Designing a nanobody against a Paenibacillus PepSY domain-containing protein

The target was a PepSY domain-containing protein from Paenibacillus, and the sequence used may represent just one domain of it.

Target sequence: MNHNQNEATANGSSDEVITKAKTTAVQYFKEKYNLDVEITKEEMMPSIVADKVNLEGYVVDHPEQTFKISVDFNTGETSNFVMNPELRKAIKGE

Starting nanobody (VHH): QVQLVETGGGLVQPGGSLRLSCTASGFTLSSYDVTWYRQAPGKQRELVAVIFSEKNKPNYTDSVRGRFTISRDNTKNMVYLQMNSLKPEDTAVYYCNVLSLDSWGQGTQVTVSS

The predicted pose of the binder on its target:
Amino acid sequence: MNHNQNEATANGSSDEVITKAKTTAVQYFKEKYNLDVEITKEEMMPSIVADKVNLEGYVVDHPEQTFKISVDFNTGETSNFVMNPELRKAIKGE
Amino acid sequence: QVQLVETGGGLVQPGGSLRLSCTASGFTLSSYDVTWYRQAPGKQRELVAVIFSEKNKPNYTDSVRGRFTISRDNTKNMVYLQMNSLKPEDTAVYYCNVLSLDSWGQGTQVTVSS
């Protein structure tokens, strides 16, 4: 049975914002830390409170090195960067 | 260890005021967006207010706009929620949170009752 689930992902404004936020975060990690990352969770905050997407992910080939980060989808600014102990140790020791 | 602590709750009459405080150990609050959430018995936790780190800009849900003020004191590593014109429907446990953290503190109880 072919469920047309792709129409939910084709919501242009919401999906577009999330995709841009993911790209911004991936670029941030590459530029700042020379790390390749994978985003595993995305959550848009209610627009009444904030214009940000919350992202979670890990470093490619090092899934124990995890992070959380927010991207403001109007400005592209990153904020609220949290690293788990494994990632923090890897960055500090390099 | 990162920990957030909420204080300043209490029992007040309708129309009264309270100031809640959020303090942190293990990190500097000024580097993060800080939110206040509240949860009434039997209800889902809801966002109340946020103060953004990069712009130090507040925002609020409609139910509290004009009555509550979120602010930051970097010299004390604290974020505050000034609650004025309190109503019975503001009764809840209030939590502060940094948007990317996985853990929650115990919160502080606010009860608005005659």
């Amino acid at each position: 049975m072919n469920h047309n689930q792709n129409e939910a992902t084709a919501n242009g404004s919401s999906d577009e914002v999330i995709t841009k936020a993911k790209t911004t975060a991936v670029q941030y990690f590459k530029e700042k830390y020379n790390l390749d990352v994978e985003i595993t969770k995305e959550e848009m905050m209610p627009s009444i409170v904030a214009d940000k997407v919350n992202l979670e992910g890990y470093v490619v080939d090092h899934p124990e090195q995890t992070f959380k980060i927010s991207v403001d989808f109007n400005t592209g600014e990153t904020s609220n960067f949290v690293m788990n102990p494994e990632l923090r140790k890897a960055i500090k020791g390099e | 260890q990162v920990q957030l602590v909420e204080t300043g709750g209490g029992l007040v009459q309708p129309g009264g005021s309270l100031r809640l405080s959020c303090t942190a150990s293990g990190f500097t609050l000024s580097s993060y967006d800080v939110t206040w959430y509240r949860q009434a018995p039997g209800k889902q936790r809801e966002l109340v207010a946020v103060i953004f780190s990069e712009k130090n800009k507040p925002n609020y849900t409609d139910s509290v706009r004009g009555r509550f003020t979120i602010s930051r004191d970097n010299t004390k590593n604290m974020v505050y929620l000034q609650m004025n014109s309190l109503k019975p429907e503001d009764t809840a446990v209030y939590y502060c949170n940094v948007l990317s953290l996985d853990s929650w503190g115990q919160g502080t109880q606010v009860t608005v009752s005659s």

The site on the target combined strand residues, including Glu43, Lys52, Lys68, Glu77 and Ser79, with loop residues at Met45, Ile48 to Ala50 and Asn80 to Val82. Numbering is sequential along each chain and follows no antibody scheme. Every complex was a computer model, and every outcome a prediction rather than a measurement. Each variant was built from, and compared with, the best design up to that point, called the parent.

1. Leu99Lys in CDR3 improved predicted binding and became the parent. The starting nanobody could not be placed on the target with confidence, whereas this variant could, with Lys99 forming a salt bridge to target Glu43. The charge pair probably helped to fix the binder's orientation in a way leucine could not.

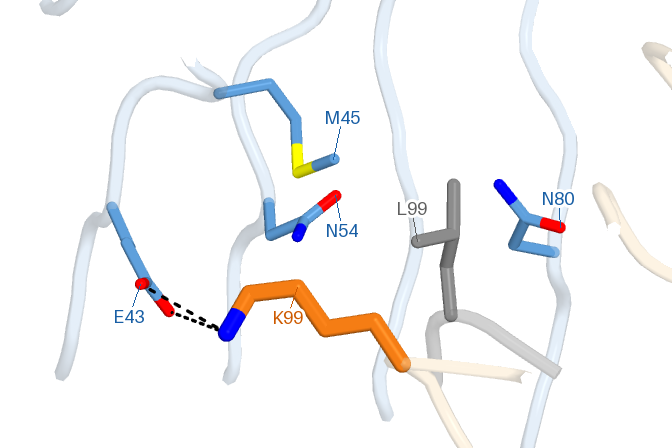
Leu99Lys, with the old side chain in gray, the new one in orange, and target Glu43, Met45, Asn54 and Asn80 in blue. In every panel, a dashed line is a polar contact in that particular model; only those that persist from model to model count as bonds in the text.

2. Asp102Pro in CDR3 scored far below the parent. Asp102 had formed a salt bridge with target Lys68, and the variant had no reliable binding mode. Proline both removes the charge and restricts the backbone, so either effect could have been responsible.

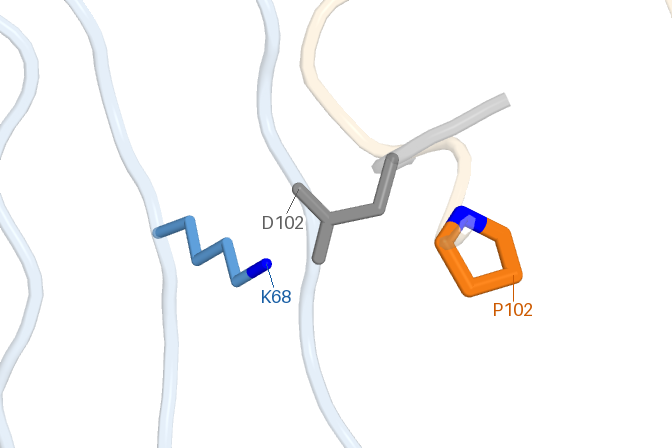
Asp102Pro, overlaid on the parent's pose beside target Lys68.

3. Glu54Val in CDR2 reduced predicted binding. Glu54 had paired with target Lys52 and hydrogen-bonded to target Ser79, although it also lay near the like charge of target Glu77. With valine the placement became uncertain, suggesting that in this parent the polar contacts outweighed any repulsion.

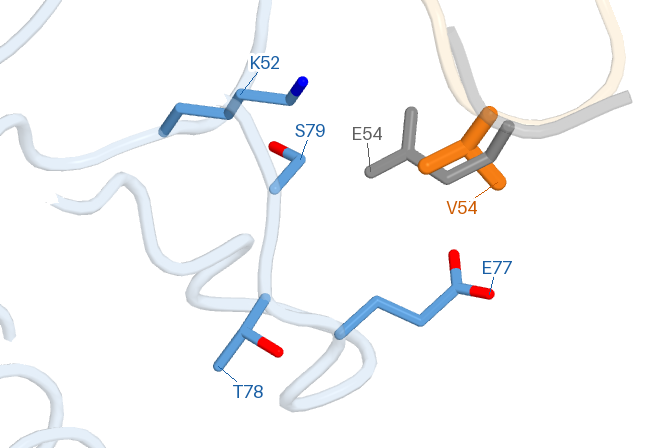
Glu54Val with target Lys52, Glu77, Thr78 and Ser79.

4. Ser31Thr/Tyr32Ser/Asp33Leu in CDR1 sharply reduced predicted binding. All three original residues had met target Asn80: Ser31 grazed it, Tyr32 rested against it, and Asp33 packed and hydrogen-bonded there while also forming a salt bridge to target Lys52. No dependable complex emerged, and the loss could not be assigned to any one substitution.

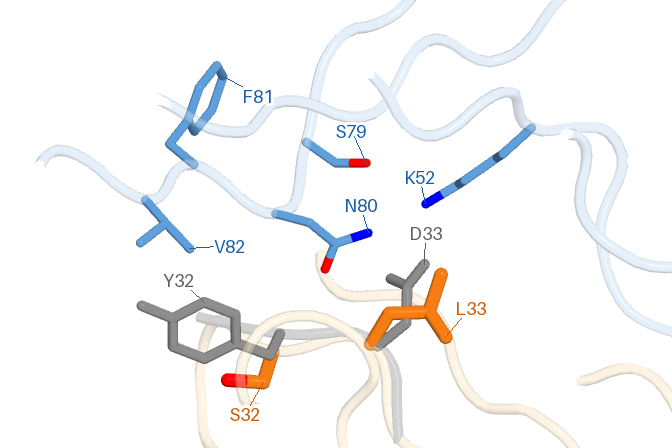
Asp33Leu and Tyr32Ser, overlaid on the parent's pose with target Lys52 and Ser79 to Val82.

5. Asp33Gln on its own scored far below the parent, leaving the binding mode unresolved. Glutamine can still form hydrogen bonds, but it is neutral and longer than aspartate. The contacts with target Lys52 and Asn80 therefore seemed to depend on a short, negatively charged side chain.

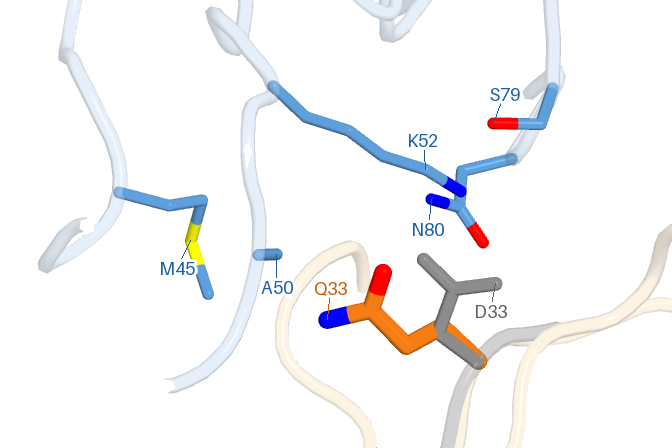
Asp33Gln, overlaid on the parent's pose near target Met45, Lys52 and Asn80.

6. With Tyr32Lys, predicted binding was greatly reduced. Tyr32 had lain against target Asn80, and the lysine variant could not be positioned reliably. A flexible, charged chain was presumably a poor replacement for the flat packing surface of a ring.

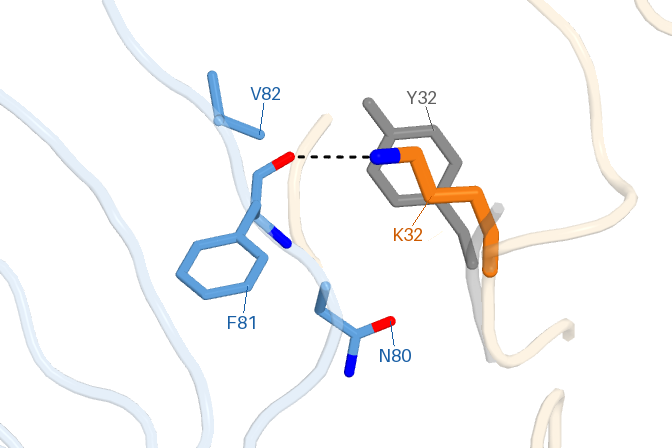
Tyr32Lys with target Asn80, Phe81 and Val82.

7. Ser100Glu in CDR3 fell far below the parent. Ser100 had made a backbone hydrogen bond with target Lys68. Although glutamate could in principle pair with that lysine, the model found no convincing arrangement, perhaps because there was too little room for the longer side chain.

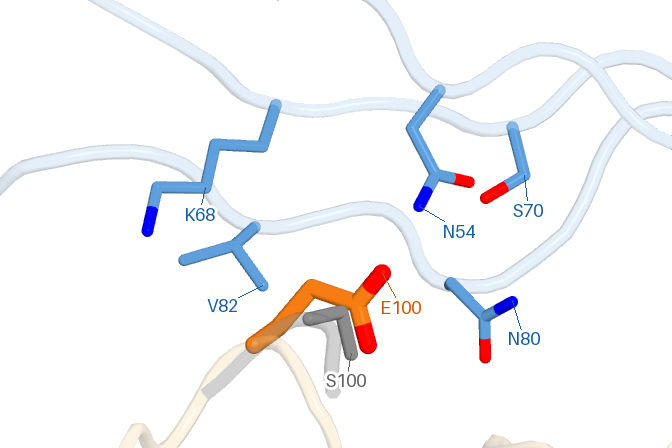
Ser100Glu among target Asn54, Lys68, Ser70, Asn80 and Val82.

8. Asp102Arg reduced predicted binding by a large margin. It put a positive charge where aspartate had paired with target Lys68, and the complex was no longer well defined. Together with the proline result, this pointed to the value of an acid at position 102 in this parent.

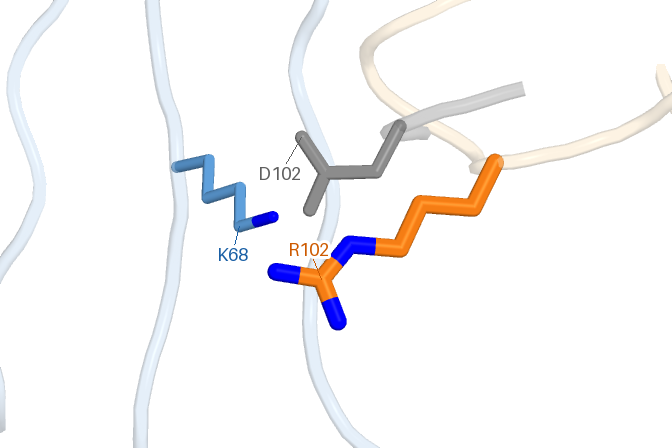
Asp102Arg beside target Lys68.

9. Asp33Leu/Ser53Glu/Asn59Ser, spanning CDR1 and CDR2, scored far below the parent and gave no trustworthy placement. Ser53 had only brushed target Ser79, and Asn59 had made slight contact with target Ile48 and Val49. Losing the Asp33 interactions was the likeliest cause, given variant 5, but the other two substitutions were not tested alone.

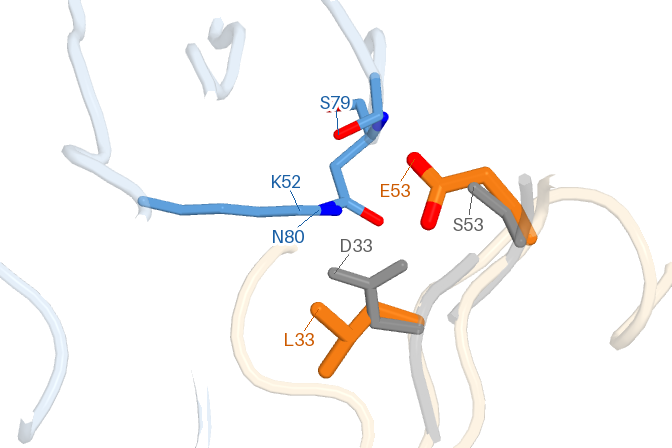
Asp33Leu and Ser53Glu, overlaid on the parent's pose with target Lys52, Ser79 and Asn80.

10. Phe52Leu in CDR2 scored above the parent and was carried forward. Phenylalanine had packed against target Ala50 and Lys52, while leucine kept only the Ala50 contact. Elsewhere, binder Ser31 gained a backbone-to-backbone hydrogen bond with target Asn80, and binder Tyr32 gained a hydrogen bond to the backbone of target Phe81. The smaller side chain may have let CDR1 settle more closely.

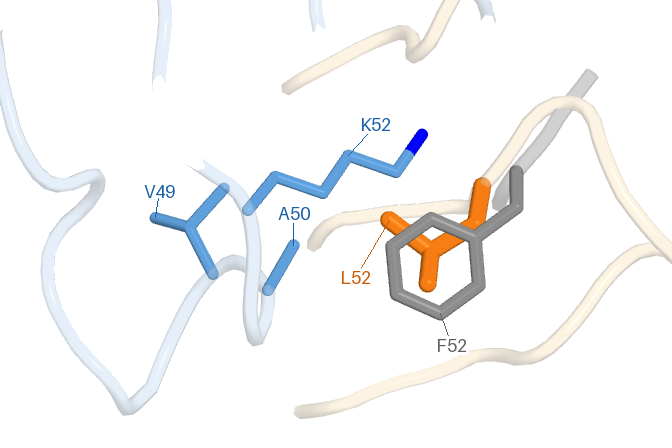
Phe52Leu with target Val49, Ala50 and Lys52.

11. Ser100Ala improved predicted binding, giving the next parent. Alanine retained the backbone hydrogen bond with target Lys68 and added packing against target Asn80, although binder Ser31 lost its new hydrogen bond. The serine hydroxyl was apparently dispensable, with a plain methyl group fitting the space better.

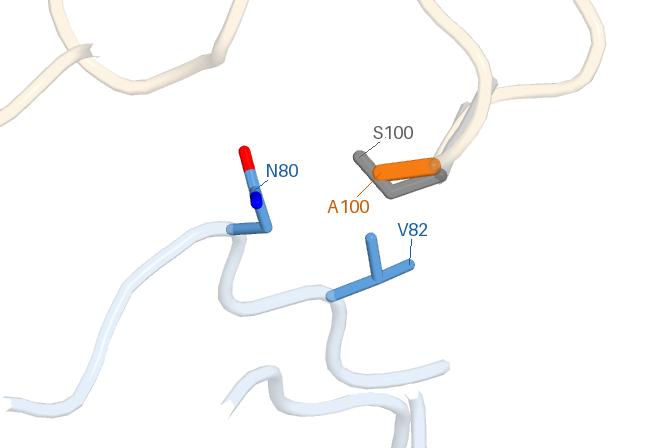
Ser100Ala with target Asn80 and Val82.

12. Ser30Gly in CDR1 left predicted binding essentially unchanged, so the parent was retained. Neither serine nor glycine made a persistent contact with the target, consistent with a position outside the interface.

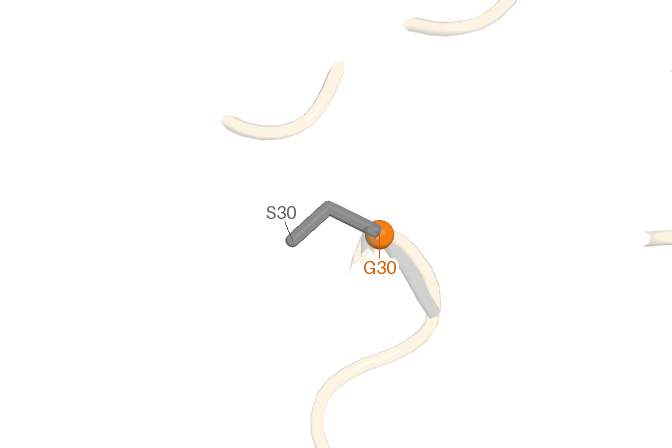
Ser30Gly, with no target residue close enough to be drawn.

13. Ser30Gly/Lys55Arg/Pro58Thr scored above the parent, and all three substitutions were carried forward. In CDR2, Arg55 formed a salt bridge with target Glu77, where lysine had made no lasting contact. Positions 30 and 58 had no stable contact before or after. Arginine's reach and broad charged group offered the simplest explanation, especially as Ser30Gly alone had been neutral, but replacing the proline might also have helped by altering the backbone.

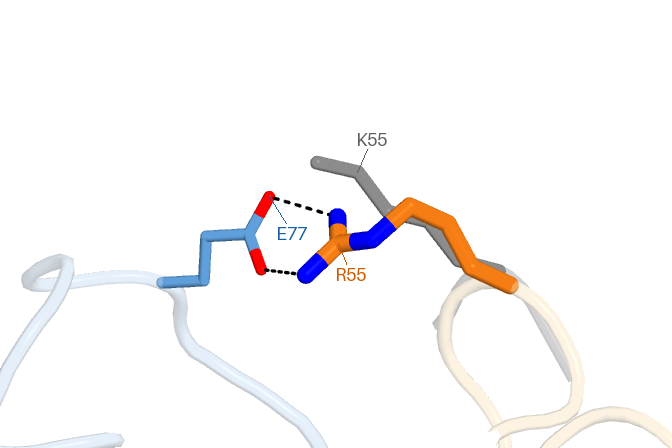
Lys55Arg beside target Glu77.

14. Ser31Asp scored about level with the parent and was not kept. Like serine, aspartate only skimmed target Asn80, and the added charge found no partner.

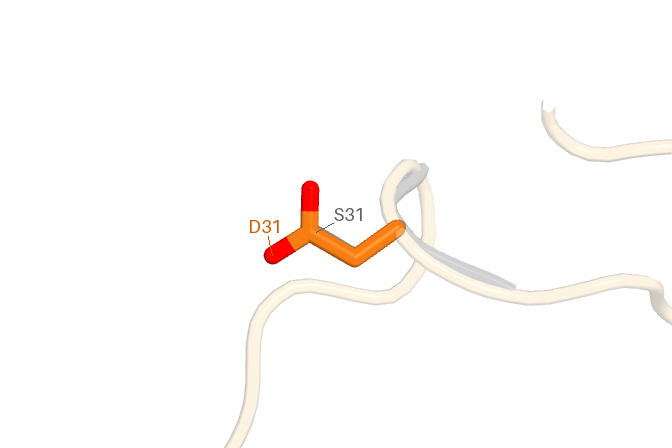
Ser31Asp, with no target residue within drawing range.

15. With Ser31Tyr, predicted binding was again about unchanged, and the parent stayed. Even a large aromatic side chain made only glancing contact with target Asn80, suggesting that position 31 lay on the tolerant rim of the interface.

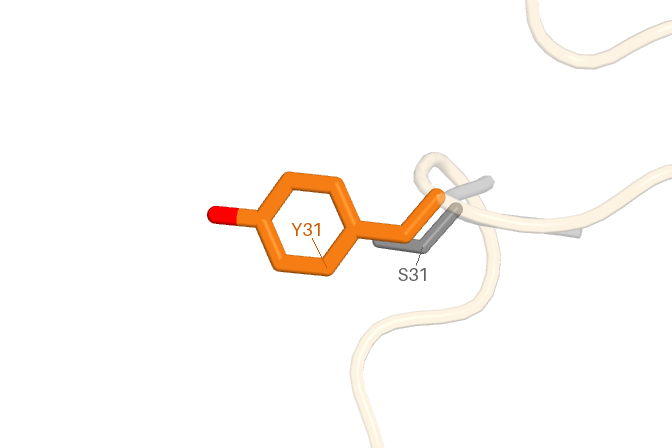
Ser31Tyr, with no target residue near enough to show.

16. Glu54Ile left predicted binding roughly unchanged and was not adopted. Glutamate had paired with target Lys52 while lying close to the acidic target residues Asp72 and Glu77. Isoleucine instead packed against target Glu77 and Ser79, so new packing and less repulsion may have offset the lost salt bridge. Valine had fared worse, but it is smaller and was tested in an earlier parent, and either difference could have mattered.

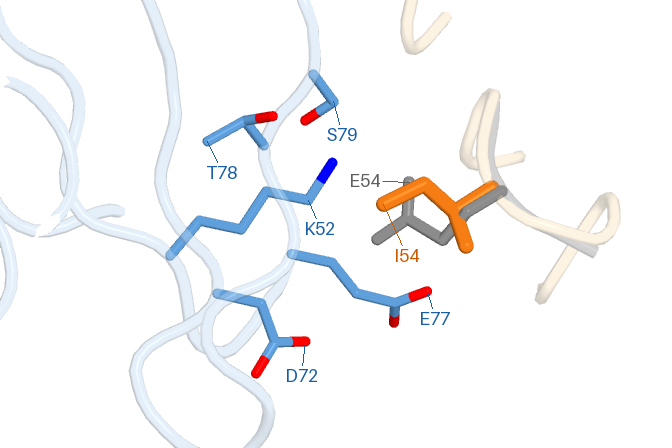
Glu54Ile with target Lys52, Asp72, Glu77, Thr78 and Ser79.

17. Ala100Phe scored far below the parent. The ring touched target Asn54, Lys68, Ile69, Asn80 and Val82, but the backbone hydrogen bond with Lys68 disappeared, as did the packing of binder Leu101 on target Val82. The extra bulk probably displaced CDR3, which would fit the result with glutamate. Touching more residues did not make a better interface.

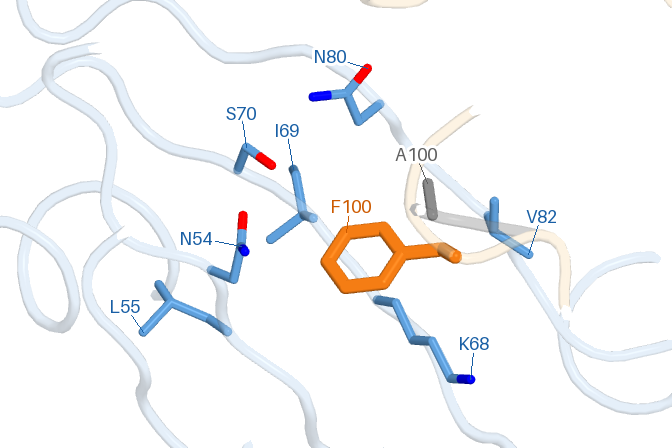
Ala100Phe among target Asn54, Lys68, Ile69, Asn80 and Val82.

18. Asp33Gln, repeated in the current parent, again greatly reduced predicted binding. Glutamine kept the backbone hydrogen bond with target Asn80 and reached target Met45, but lost the other Asn80 contacts and the salt bridge to target Lys52. Binder Ala100 also lost its packing on Asn80, and new packing between binder Glu54 and target Glu77 evidently did not compensate.

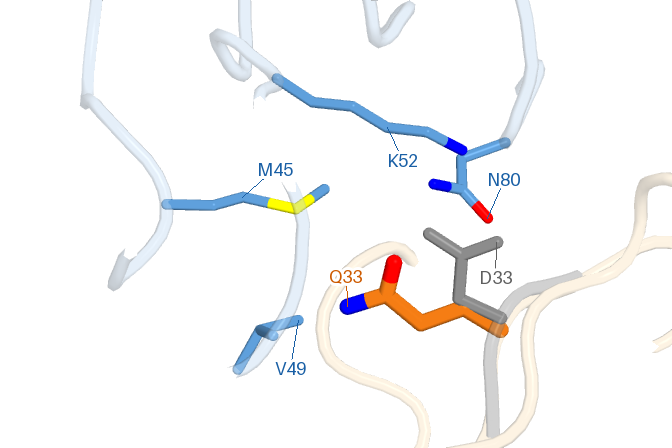
Asp33Gln with target Met45, Val49, Lys52 and Asn80.

19. Glu54Trp came out far below the parent. The salt bridge to target Lys52 was lost, and tryptophan made only marginal contact with target Glu77. Unlike isoleucine, the large, rigid ring seemed unable to supply useful packing in exchange for the charge.

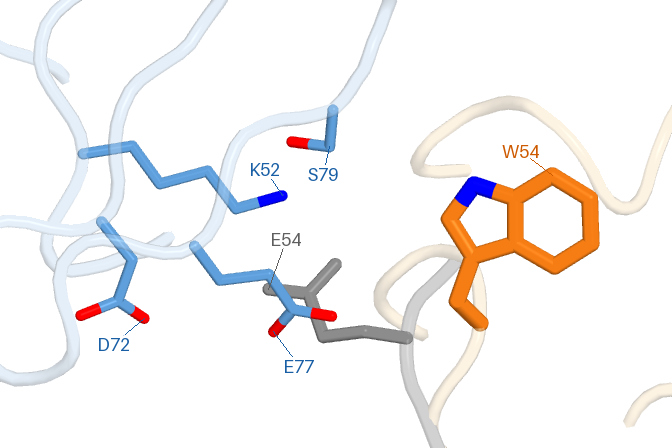
Glu54Trp with target Lys52, Asp72, Glu77 and Ser79.

The best design overall was variant 13, which carried Ser30Gly/Phe52Leu/Lys55Arg/Pro58Thr/Leu99Lys/Ser100Ala relative to the starting nanobody. It scored far above the start, and its interface was predicted with confidence.

Final sequence: QVQLVETGGGLVQPGGSLRLSCTASGFTLGSYDVTWYRQAPGKQRELVAVILSERNKTNYTDSVRGRFTISRDNTKNMVYLQMNSLKPEDTAVYYCNVKALDSWGQGTQVTVSS

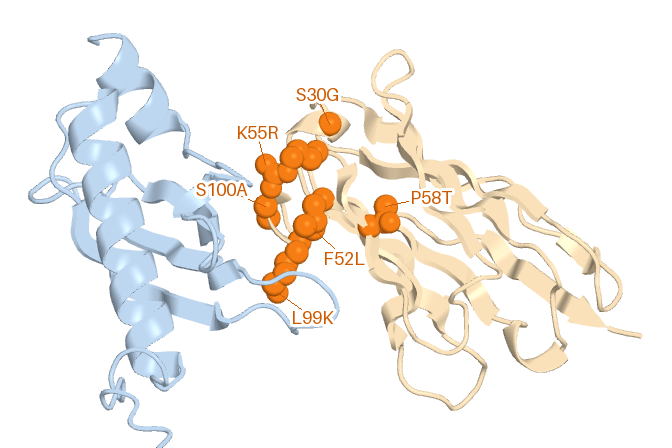
The whole final complex, with the target in pale blue, the binder in pale orange and the side chains that differ from the start as orange spheres.

Against this target, the predictions favored a binder that matched the site's mixed charges: Asp33 with target Lys52, Lys99 with target Glu43 and, less certainly, Arg55 with target Glu77. Asp102 was also worth keeping, since both replacements were costly in an early parent, although its salt bridge to target Lys68 was not among the final design's main contacts.

Target Asn80 was the center of the packing, met by binder Tyr32, Asp33 and Ala100, and the models preferred an aromatic ring, a short acid and a very small side chain at those positions, respectively. Aliphatic binder residues covered the target's hydrophobic loop residues, with framework Leu47 on Ile48, Val50 on Val49, Leu52 on Ala50 and Leu101 on Val82, while binder Asn59 hydrogen-bonded to the backbone of target Ile48.

On the binder, the predictions argued against replacing Tyr32 or Asp33, placing a large residue at 100, or returning to phenylalanine at 52. Position 54 accepted glutamate or isoleucine, but scored lower with valine and far lower with tryptophan. Positions 30 and 31 tolerated the single substitutions tried there without any predicted gain.